Editing a minibinder against a Vibrio N-acetyltransferase

The target was an N-acetyltransferase from Vibrio, with this sequence: MAVYSRYWGYASTGWAGGCFDLMKLMLRLSNQMATYRRDFLLLNEFGDTMTFETLLDTARIQLDHITSNDAGFFVKLMNSEGWLKNIGDRNVRTSDQAQEYLTNGFIKAYQELGFGYYVVRLKSCSTPIGICGFLKKPDLSYPDFGYAFLPSYQGKGYAHEACSELLTFAIDAFQLPVIDAVSLPQNAPSIRLLEKLGFQYIGLHQANSDSPLSLYRLSIK

The starting design was a 64-residue minibinder: MKKYPLPFYTRLYYKLKSLLEEIEELKKKGIILSDKEIYEAAMEKGSKNPDMMEVIRDHWKSQQ

Structure prediction before any mutation:
């Protein structure tokens, strides 16, 4: 930001003196975003409806912030065949283990990064079907994009719908001009999706003594 | 404020959150932006979207 020299190229913003409270504007925007939160049919132990904090939505799905209430879904997702084969076993088997895993990772990332992973839900019934998002890995130069969907929701275009909208959003809204993704070289469905999303192959990436991963990069500049 | 699709509000929110982080970093260096400078920086964040610029300008007007 060119704070001292004023921003470049703008002849007039219409400023005519007075006050401008940025935090109050952000609160007003947050309140507008909250009007898109959707209630569950499920109730918590006190009879209150459960609500989601939705980042964005598409024709069929919405992307919601992860909360500890997603622990049961994550147990199912993280123990699915695709997760175990292509991502790796995180040894998360119970709701309590999942809650700890989410709190220390995905949820913590929102505070540390300002973004993270999001639950993909069907708008019609609020059913969680997958996740997609970004984390920061110490061995990668740029935010690491990833996704995972339950087997019964694969092959129906949901991953492409969710991921394409999130990437477009993140480039602008999170100011992420360059995004990395890694995939096992043999994971052809993952690689086809990355290529469809505009990622380009960079080479092999070795994070540790495990088999190398294919590194893909999406760049807007 | 006019009613927009959800992605409009979230895009603007995160653009302004980025500005807030920049303001905080400058504050750590002893640089305090004026209300005018903050308004102009916010307008820059929305500058490619006339509706975002209108939301920012309308907010400023509502505080007068």
């Amino acid at each position: 930001m060119a704070v001292y020299s004023r921003y470049w190229g703008y002849a007039s913003t219409g400023w005519a003196g007075g006050c401008f409270d940025l935090m109050k504007l952000m609160l007003r925007l947050s309140n507008q975003m909250a009007t898109y939160r959707r209630d569950f049919l499920l109730l918590n132990e006190f009879g209150d409806t459960m609500t989601f904090e939705t980042l964005l939505d598409t024709a069929r799905i919405q992307l919601d912030h992860i909360t500890s209430n997603d622990a049961g879904f994550f147990v199912k997702l993280m123990n699915s065949e695709g997760w175990l084969k292509n991502i790796g076993d995180r040894n998360v088997r119970t709701s309590d283990q999942a809650q700890e895993y989410l709190t220390n990772g995905f949820i913590k990332a929102y505070q540390e990064l300002g973004f993270g992973y999001y639950v993909v839900r069907l708008k019609s019934c609020s059913t969680p079907i997958g996740i997609c998002g970004f984390l920061k890995k110490p061995d990668l130069s740029y935010p690491d994009f990833g996704y995972a969907f339950l087997p019964s929701y694969q092959g129906k275009g949901y991953a492409h719908e969710a991921c394409s909208e999130l990437l477009t959003f993140a480039i602008d809204a999170f100011q992420l001009p360059v995004i990395d993704a890694v995939s096992l070289p043999q994971n052809a469905p993952s690689i086809r999706l990355l290529e469809k999303l505009g990622f380009q192959y960079i080479g092999l990436h070795q994070a540790n003594s495990d088999s190398p991963l294919s590194l893909y990069r999406l760049s807007i500049k | 404020m006019k009613k927009y699709p959800l992605p409009f509000y979230t895009r603007l929110y995160y653009k302004l959150k980025s500005l807030l982080e920049e303001i905080e970093e400058l504050k750590k260096k002893g640089i305090i932006l004026s209300d005018k400078e903050i308004y102009e920086a916010a307008m820059e964040k929305g500058s490619k979207n006339p509706d975002m610029m209108e939301v920012i300008r309308d907010h400023w007007k509502s505080q007068q």

All structures and changes in binding described here were predicted by computation, and none was confirmed by experiment.

1. In the presence of M1I, Y4S and T10R, predicted binding was greatly diminished. In the starting design, M1 lay against target R28 and L29, and the backbone of Y4 hydrogen-bonded to target Y36. T10, in the binder's first helix, nestled among target M33, L55 and F169 and hydrogen-bonded to the L55 backbone. A long, charged arginine would plausibly fit badly in that greasy spot, but the variant could not be placed reliably and the edits were not separated. The starting sequence remained the working design.

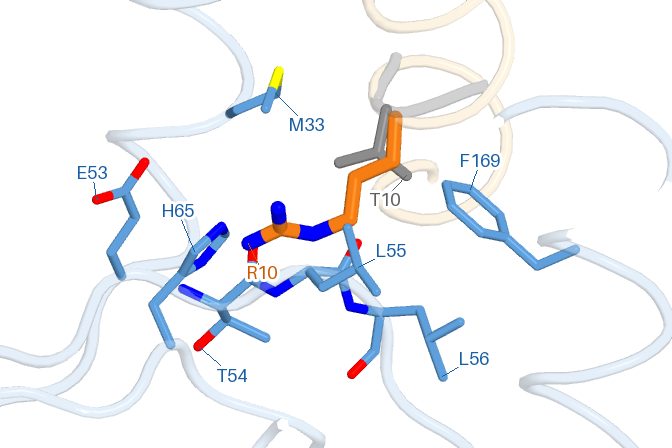
T10R near target M33, L55 and F169, with the variant laid onto the earlier pose; in the close-ups, old side chains are gray, new ones orange and target residues blue. The close-ups each come from a single predicted structure, whose polar contacts are dashed; only those that persist from model to model count as bonds in the text.

2. With R57W, the binder was predicted to bind about equally well. R57, in the third helix, only grazed target T13, and the tryptophan did little more, brushing T13 and G14. Binder E40 also lost its contact with T13. A large aromatic ring pays off when it can be buried, and this position probably sat too far out for that. The edit was not kept.

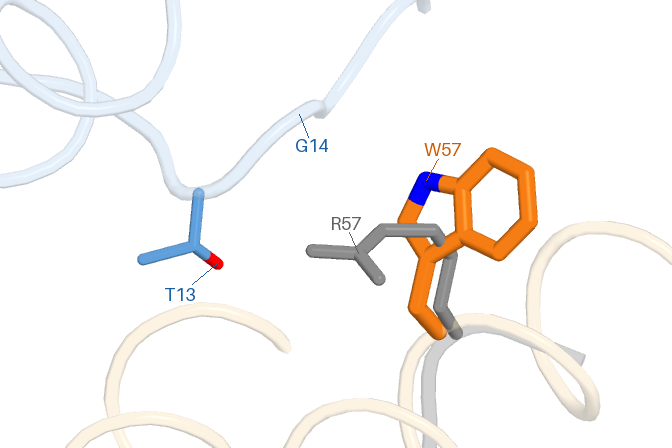
R57W beside target T13 and G14.

3. After L6P, E40K and R57K, the computed affinity was far lower. L6 had anchored the start of the first helix against target M33, Y36, T54, L55 and L56, while E40 touched T13 and R57 hardly reached it. No dependable pose emerged for the variant. Proline shortens the hydrophobic reach and restricts the backbone, so I would suspect L6P, though the charge reversal at position 40 may have contributed. All three edits were dropped.

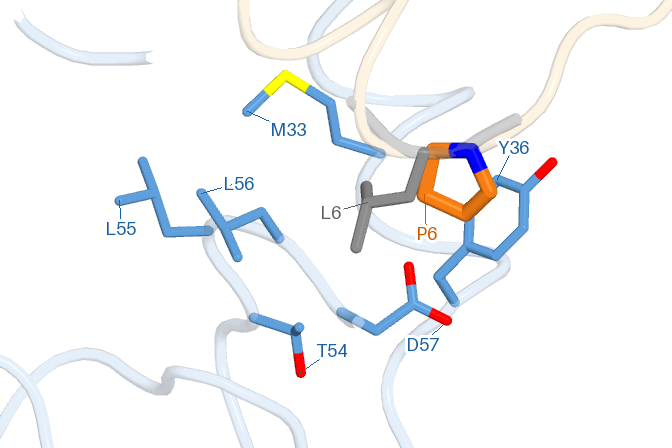
L6P near target M33, Y36, L55 and L56, with the variant laid onto the earlier pose.

4. The pair I38V and Y39I was predicted to be strongly unfavorable for binding. Both positions are in the second helix, where I38 rested on target F20 and L22, and Y39 covered T13, W15 and F20 while hydrogen-bonding to the T13 backbone. Both replacements are smaller, and isoleucine has neither a ring nor a hydroxyl. The patch may simply have been underfilled, but the model found no convincing placement to check that against. Neither edit was retained.

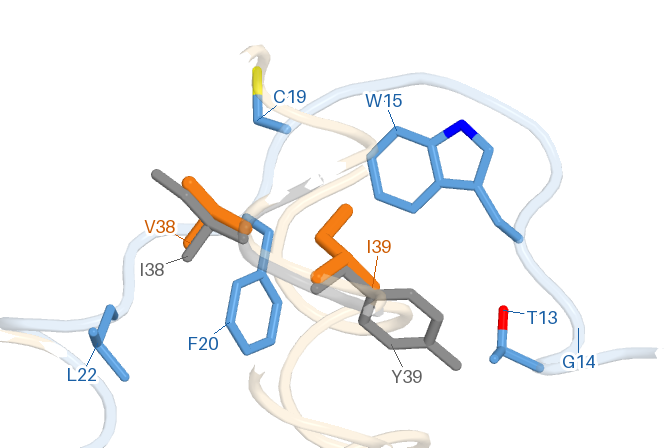
I38V and Y39I near target T13, W15, F20 and L22, with the variant laid onto the earlier pose.

5. With L12K and E37M present, modelled binding was much diminished, and the working design stayed as it was. L12 had made a leucine-to-leucine contact with target L29, whereas E37 had no consistent partner on the target. The variant's position was left uncertain. Putting a charge against a hydrophobic helix face seems the likelier problem, although this design alone could not exclude an effect of E37M.

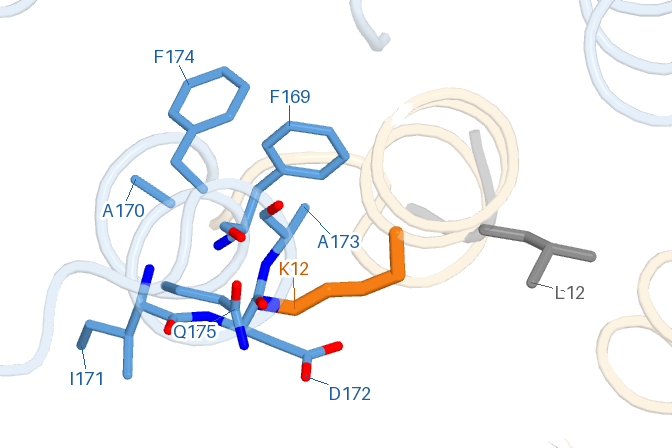
L12K with target F169, D172, A173 and F174, the variant laid onto the earlier pose.

6. When L12G was made alone, the binder was expected to bind far worse. Glycine removed the side chain that had met target L29, and again there was no trustworthy pose. Glycine also destabilizes helices, so the cost may have come from both the interface and the fold. Together with the lysine variant, this suggested that position 12 needs a hydrophobic, helix-friendly residue. The leucine stayed.

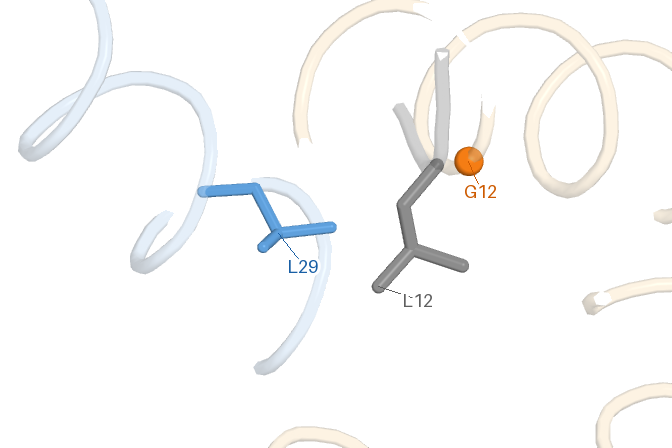
L12G near target L29, with the variant laid onto the earlier pose.

7. After Y14D, the predicted affinity was much lower, and the edit was discarded. The ring of Y14 had sat against target L55, A173 and F174, all nonpolar. Aspartate cannot cover that surface, and its carboxylate is expensive to take out of water. That is a reasonable explanation, although the variant did not settle into a pose that could show it.

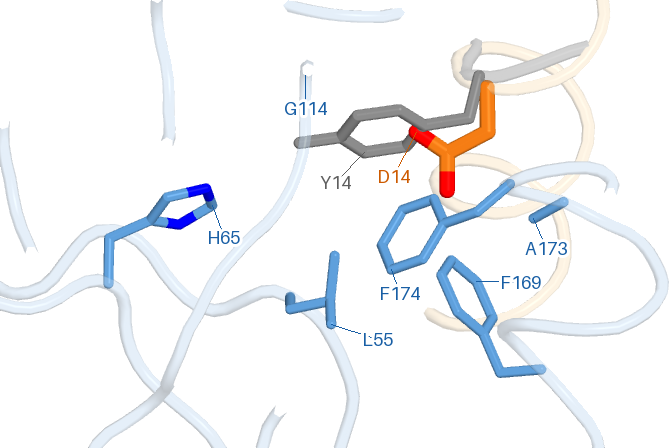
Y14D near target L55, A173 and F174, with the variant laid onto the earlier pose.

8. K17L was computed to be very unfavorable for binding. K17 had leaned on target M26, presumably through the aliphatic part of its side chain, and leucine would seem a natural partner for methionine. Yet the variant could not be positioned with any certainty, and the contacts do not explain why. Lysine's flexible reach or charged tip may have mattered, and it was left in place.

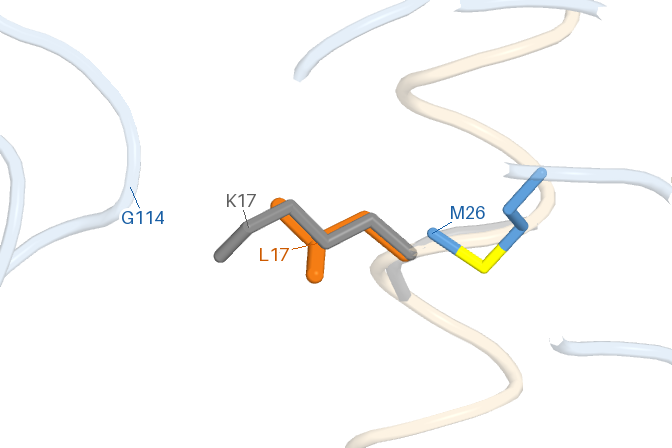
K17L near target M26 and G114, with the variant laid onto the earlier pose.

9. In the presence of Y14R and Q64H, binding appeared greatly diminished in the prediction. The edits removed the ring that lay on target L55, A173 and F174, and the terminal glutamine that hydrogen-bonded to the backbone of target C19. No reliable complex resulted, and both were set aside. Q64H was not tested alone, but the outcome fits the idea that this nonpolar site takes poorly to a charge of either sign.

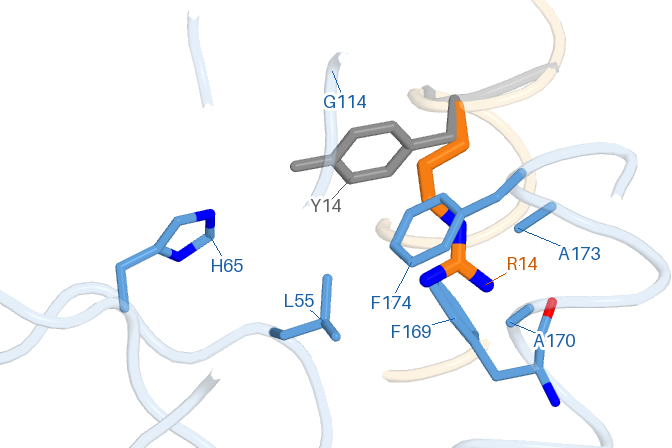
Y14R near target L55, A173 and F174, with the variant laid onto the earlier pose.

10. With P7Q and R11K, the binder was predicted to bind better. P7 had only skimmed target L56, D57 and F169, whereas Q7 rested on L56 and hydrogen-bonded to the D57 backbone. K11 preserved the arginine's salt bridge to target D172 and its contacts with F169 and A173. Elsewhere, binder Q63 reached target C19, while binder S18 lost its hydrogen bond to Q175 and binder Y39 let go of T13. The glutamine's new contacts are a plausible source of the gain, though the edits were not separated. Both entered the working design.

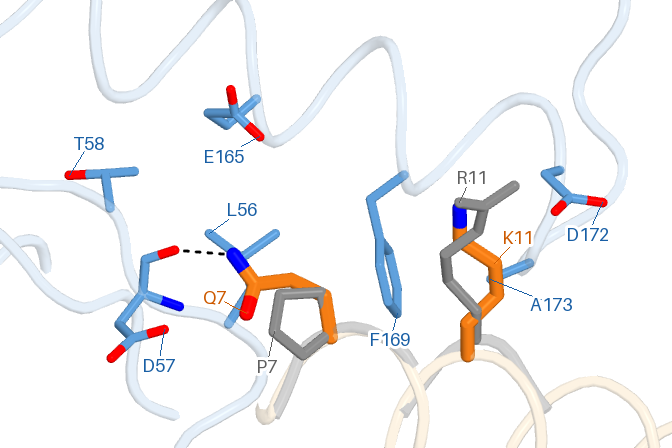
R11K and P7Q with target L56, D57, F169, D172 and A173.

11. After D35S, the modelled affinity was higher. D35 had contacted target C19 and F20 and hydrogen-bonded to the F20 backbone, but S35 only brushed G17 and G18, and the binder shifted on the target. Binder I23 now met target W15, and I38 moved onto G18 and C19. Binder K36 left W15, and I38 and Y39 left F20. Since the serine itself did so little, the benefit probably came from the rearrangement allowed by a smaller, uncharged residue. D35S was carried forward.

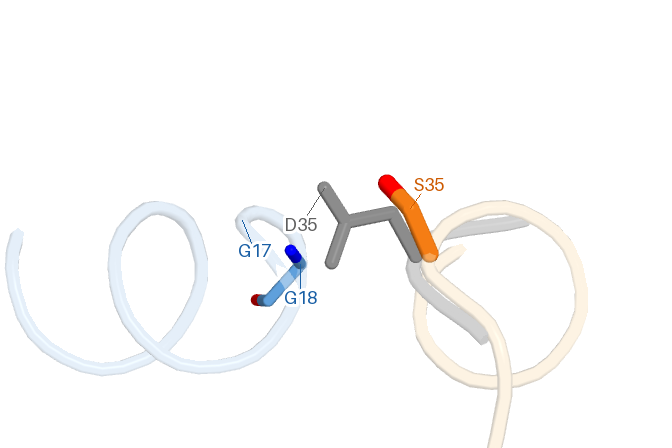
D35S near target G17 and G18, with the old binder laid onto the new pose.

12. E22T with Q63L was roughly neutral for predicted binding. Position 22 had no lasting contact with the target as either residue. Q63 had touched target D21 and hydrogen-bonded to K24, and leucine kept the contact but could not make the bond. A hydrogen bond near the end of the chain, competing with water, may have been worth little. The working design was unchanged.

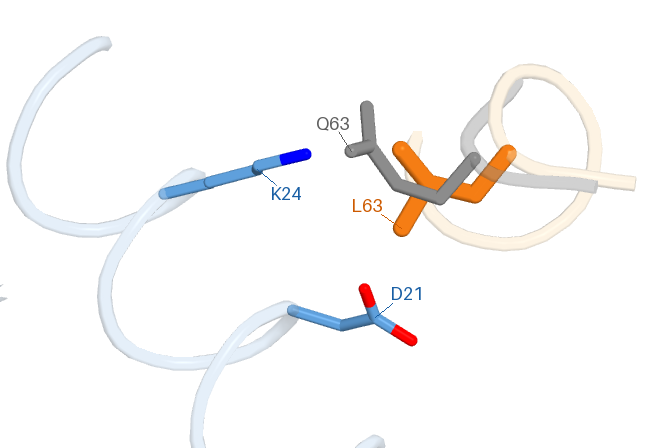
Q63L beside target D21 and K24.

13. In the presence of K15H and E24Y, computed binding was enhanced, and both edits joined the working design. The pose moved again. Position 15 gave up its salt bridge with target D172, and the histidine lay against Q111, hydrogen-bonding to its side chain and backbone. E24 had barely reached target Y10, whereas Y24 sat against target W15, an aromatic partner well suited to tyrosine. Binder L6 traded T54 and L56 for F169 and A173, binder Q7 left L56, and binder P5 picked up Q175. With so much resettling, the gain could not be assigned to either edit.

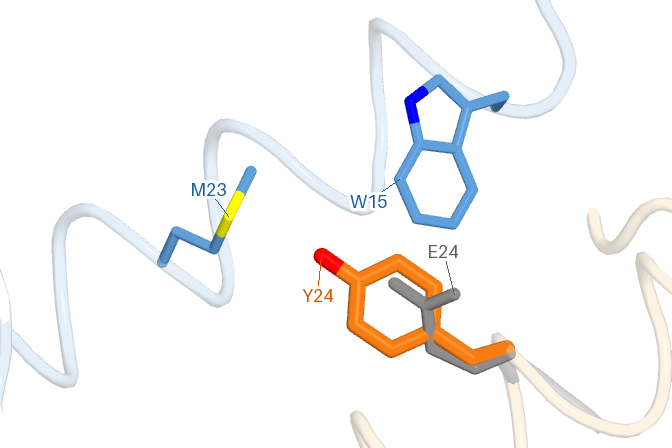
E24Y near target W15 and M23, with the old binder laid onto the new pose.

14. When K2M and Y4F were made, the binder was predicted to bind far worse. M2 contacted target T35 and Y36, where K2 had held no steady partner, but F4 lost the backbone hydrogen bond that Y4 had made to Y36. Binder I32 gained target W15 and S35 gained T13, while K11 lost E112 and I38 lost C19. The missing tyrosine hydroxyl cannot directly account for a lost backbone bond, so the N-terminal loop may have sat differently. These small changes do not explain so large a drop. Neither edit was kept.

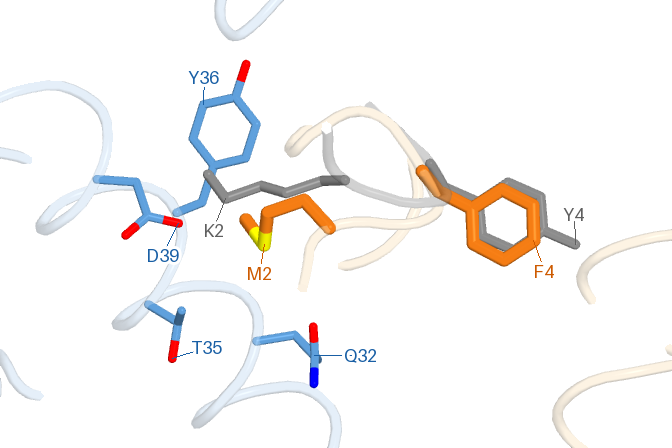
K2M and Y4F near target Q32, T35, Y36 and D39.

15. After M1N, H15K and G46A, the predicted affinity was higher, and all three went into the working design. Positions 1 and 46 made no steady target contact before or after. The restored K15 still lay against target Q111 but lacked the histidine's hydrogen bonds, so those were apparently dispensable. Binder I32 gained target W15, S35 paired with the T13 backbone, and I38 lost C19. The same changes had appeared in design 14 with the opposite outcome, so they hardly explain this one. Alanine may have steadied the second helix, but G46A was not tested alone.

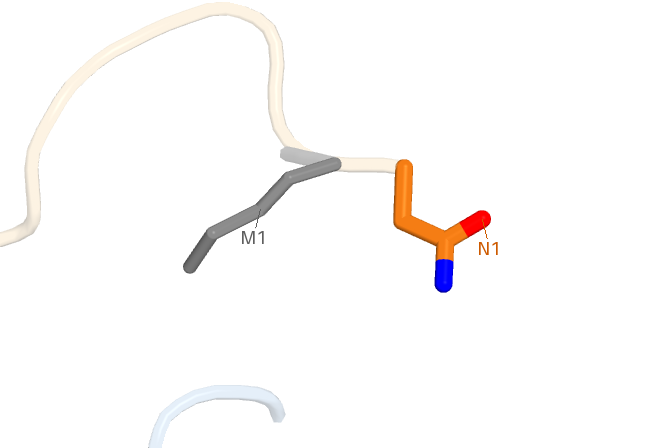
M1N, with the old binder laid onto the new pose and no target residue close enough to be drawn.

16. L6H with S35L was strongly unfavorable for modelled binding. L6 had sat among target M33, Y36, F169, A173 and F174. Histidine kept most of these neighbors and hydrogen-bonded to the M33 and A173 backbones, but lost Y36, and binder K2 and Y4 lost their bonds to T35 and Y36. S35 had hydrogen-bonded to the backbone of target S12, T13 and G14, whereas leucine merely touched G14. New contacts from binder Q7 to A173 and Y9 to L29 did not compensate. A polar ring in a hydrophobic pocket and bulk beside a close backbone pairing could each have hurt, and both edits were rejected.

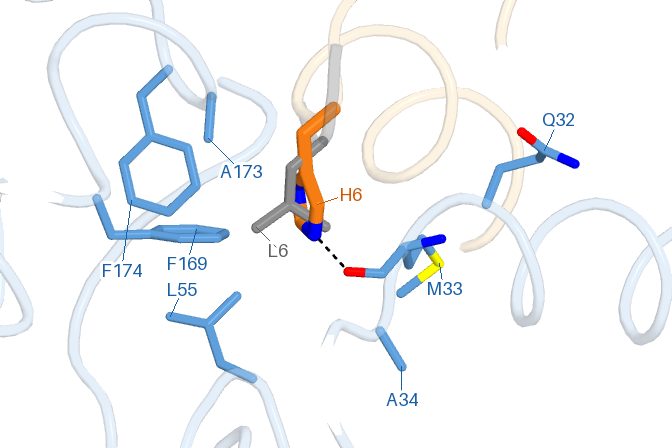
L6H among target M33, F169, A173 and F174.

17. With Y14L and Y24K present, predicted binding was greatly diminished. In the working design's pose, Y14 spanned target F52, H65, I107, Y110 and Q111, and leucine retained only Y110. K24 lost the tyrosine's contact with target W15. Binder K2 also came off T35 and Y36, although K3 reached Y36, Q7 reached F115 and Y9 reached L29. Either lost ring could have been responsible, but the poor coverage by leucine suggests that position 14 needs size and shape as well as hydrophobicity. Both tyrosines were retained.

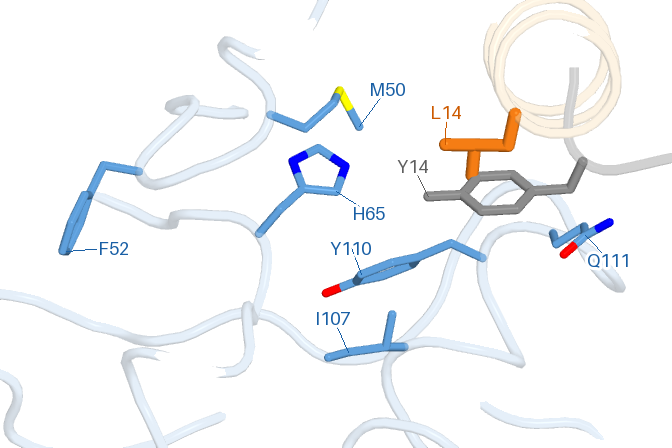
Y14L near target F52, H65, I107, Y110 and Q111.

Design 15 was the best overall and was predicted to bind far better than the start, with a confidently modelled interface. It carried M1N, P7Q, R11K, E24Y, D35S and G46A, with position 15 back to lysine.

The final sequence was: NKKYPLQFYTKLYYKLKSLLEEIYELKKKGIILSSKEIYEAAMEKASKNPDMMEVIRDHWKSQQ

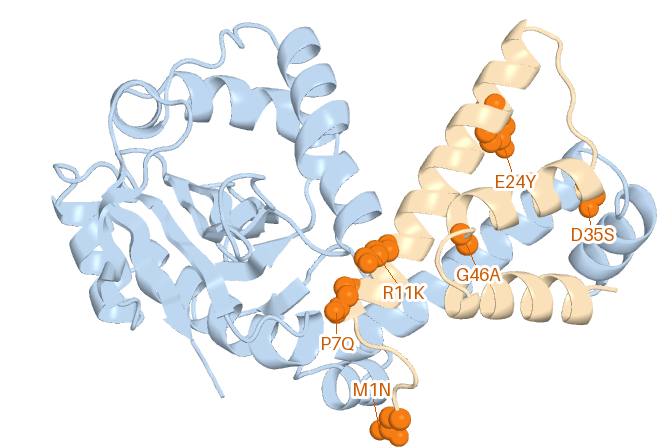
The whole final complex, with the target pale blue, the binder pale orange and side chains that differ from the start shown as orange spheres.

For this target, the predictions favor a binder helix that lays hydrophobic and aromatic side chains along target L22, M26, L29 and M33. Binder L12, Y13, L16, L19 and L20 supplied that face, though only L12 was probed. Next to it, the models favor leucine at position 6, against target M33, Y36, F169 and F174, and a large aromatic at 14, toward target F52 and Y110. A compact threonine at 10 and lysine at 17 are worth preserving, as is the backbone bond from binder Y4 to target Y36.

Around target W15, the predictions favor tyrosine at binder position 24, alongside I23 and I32, and a small, neutral serine at 35 that can approach the backbone of target S12 to G14. Glutamine at 7 and lysine at 11 suit the edge near target G114, although they were only tested together. The things to avoid are charge at 12 or 14, glycine at 12, and leucine at 17. On the weaker evidence of combined edits, so are proline or histidine at 6, arginine at 10, bulk at 35 and smaller residues at 38 and 39. Hydrophobic edits at the peripheral positions 57 and 63 brought no predicted gain.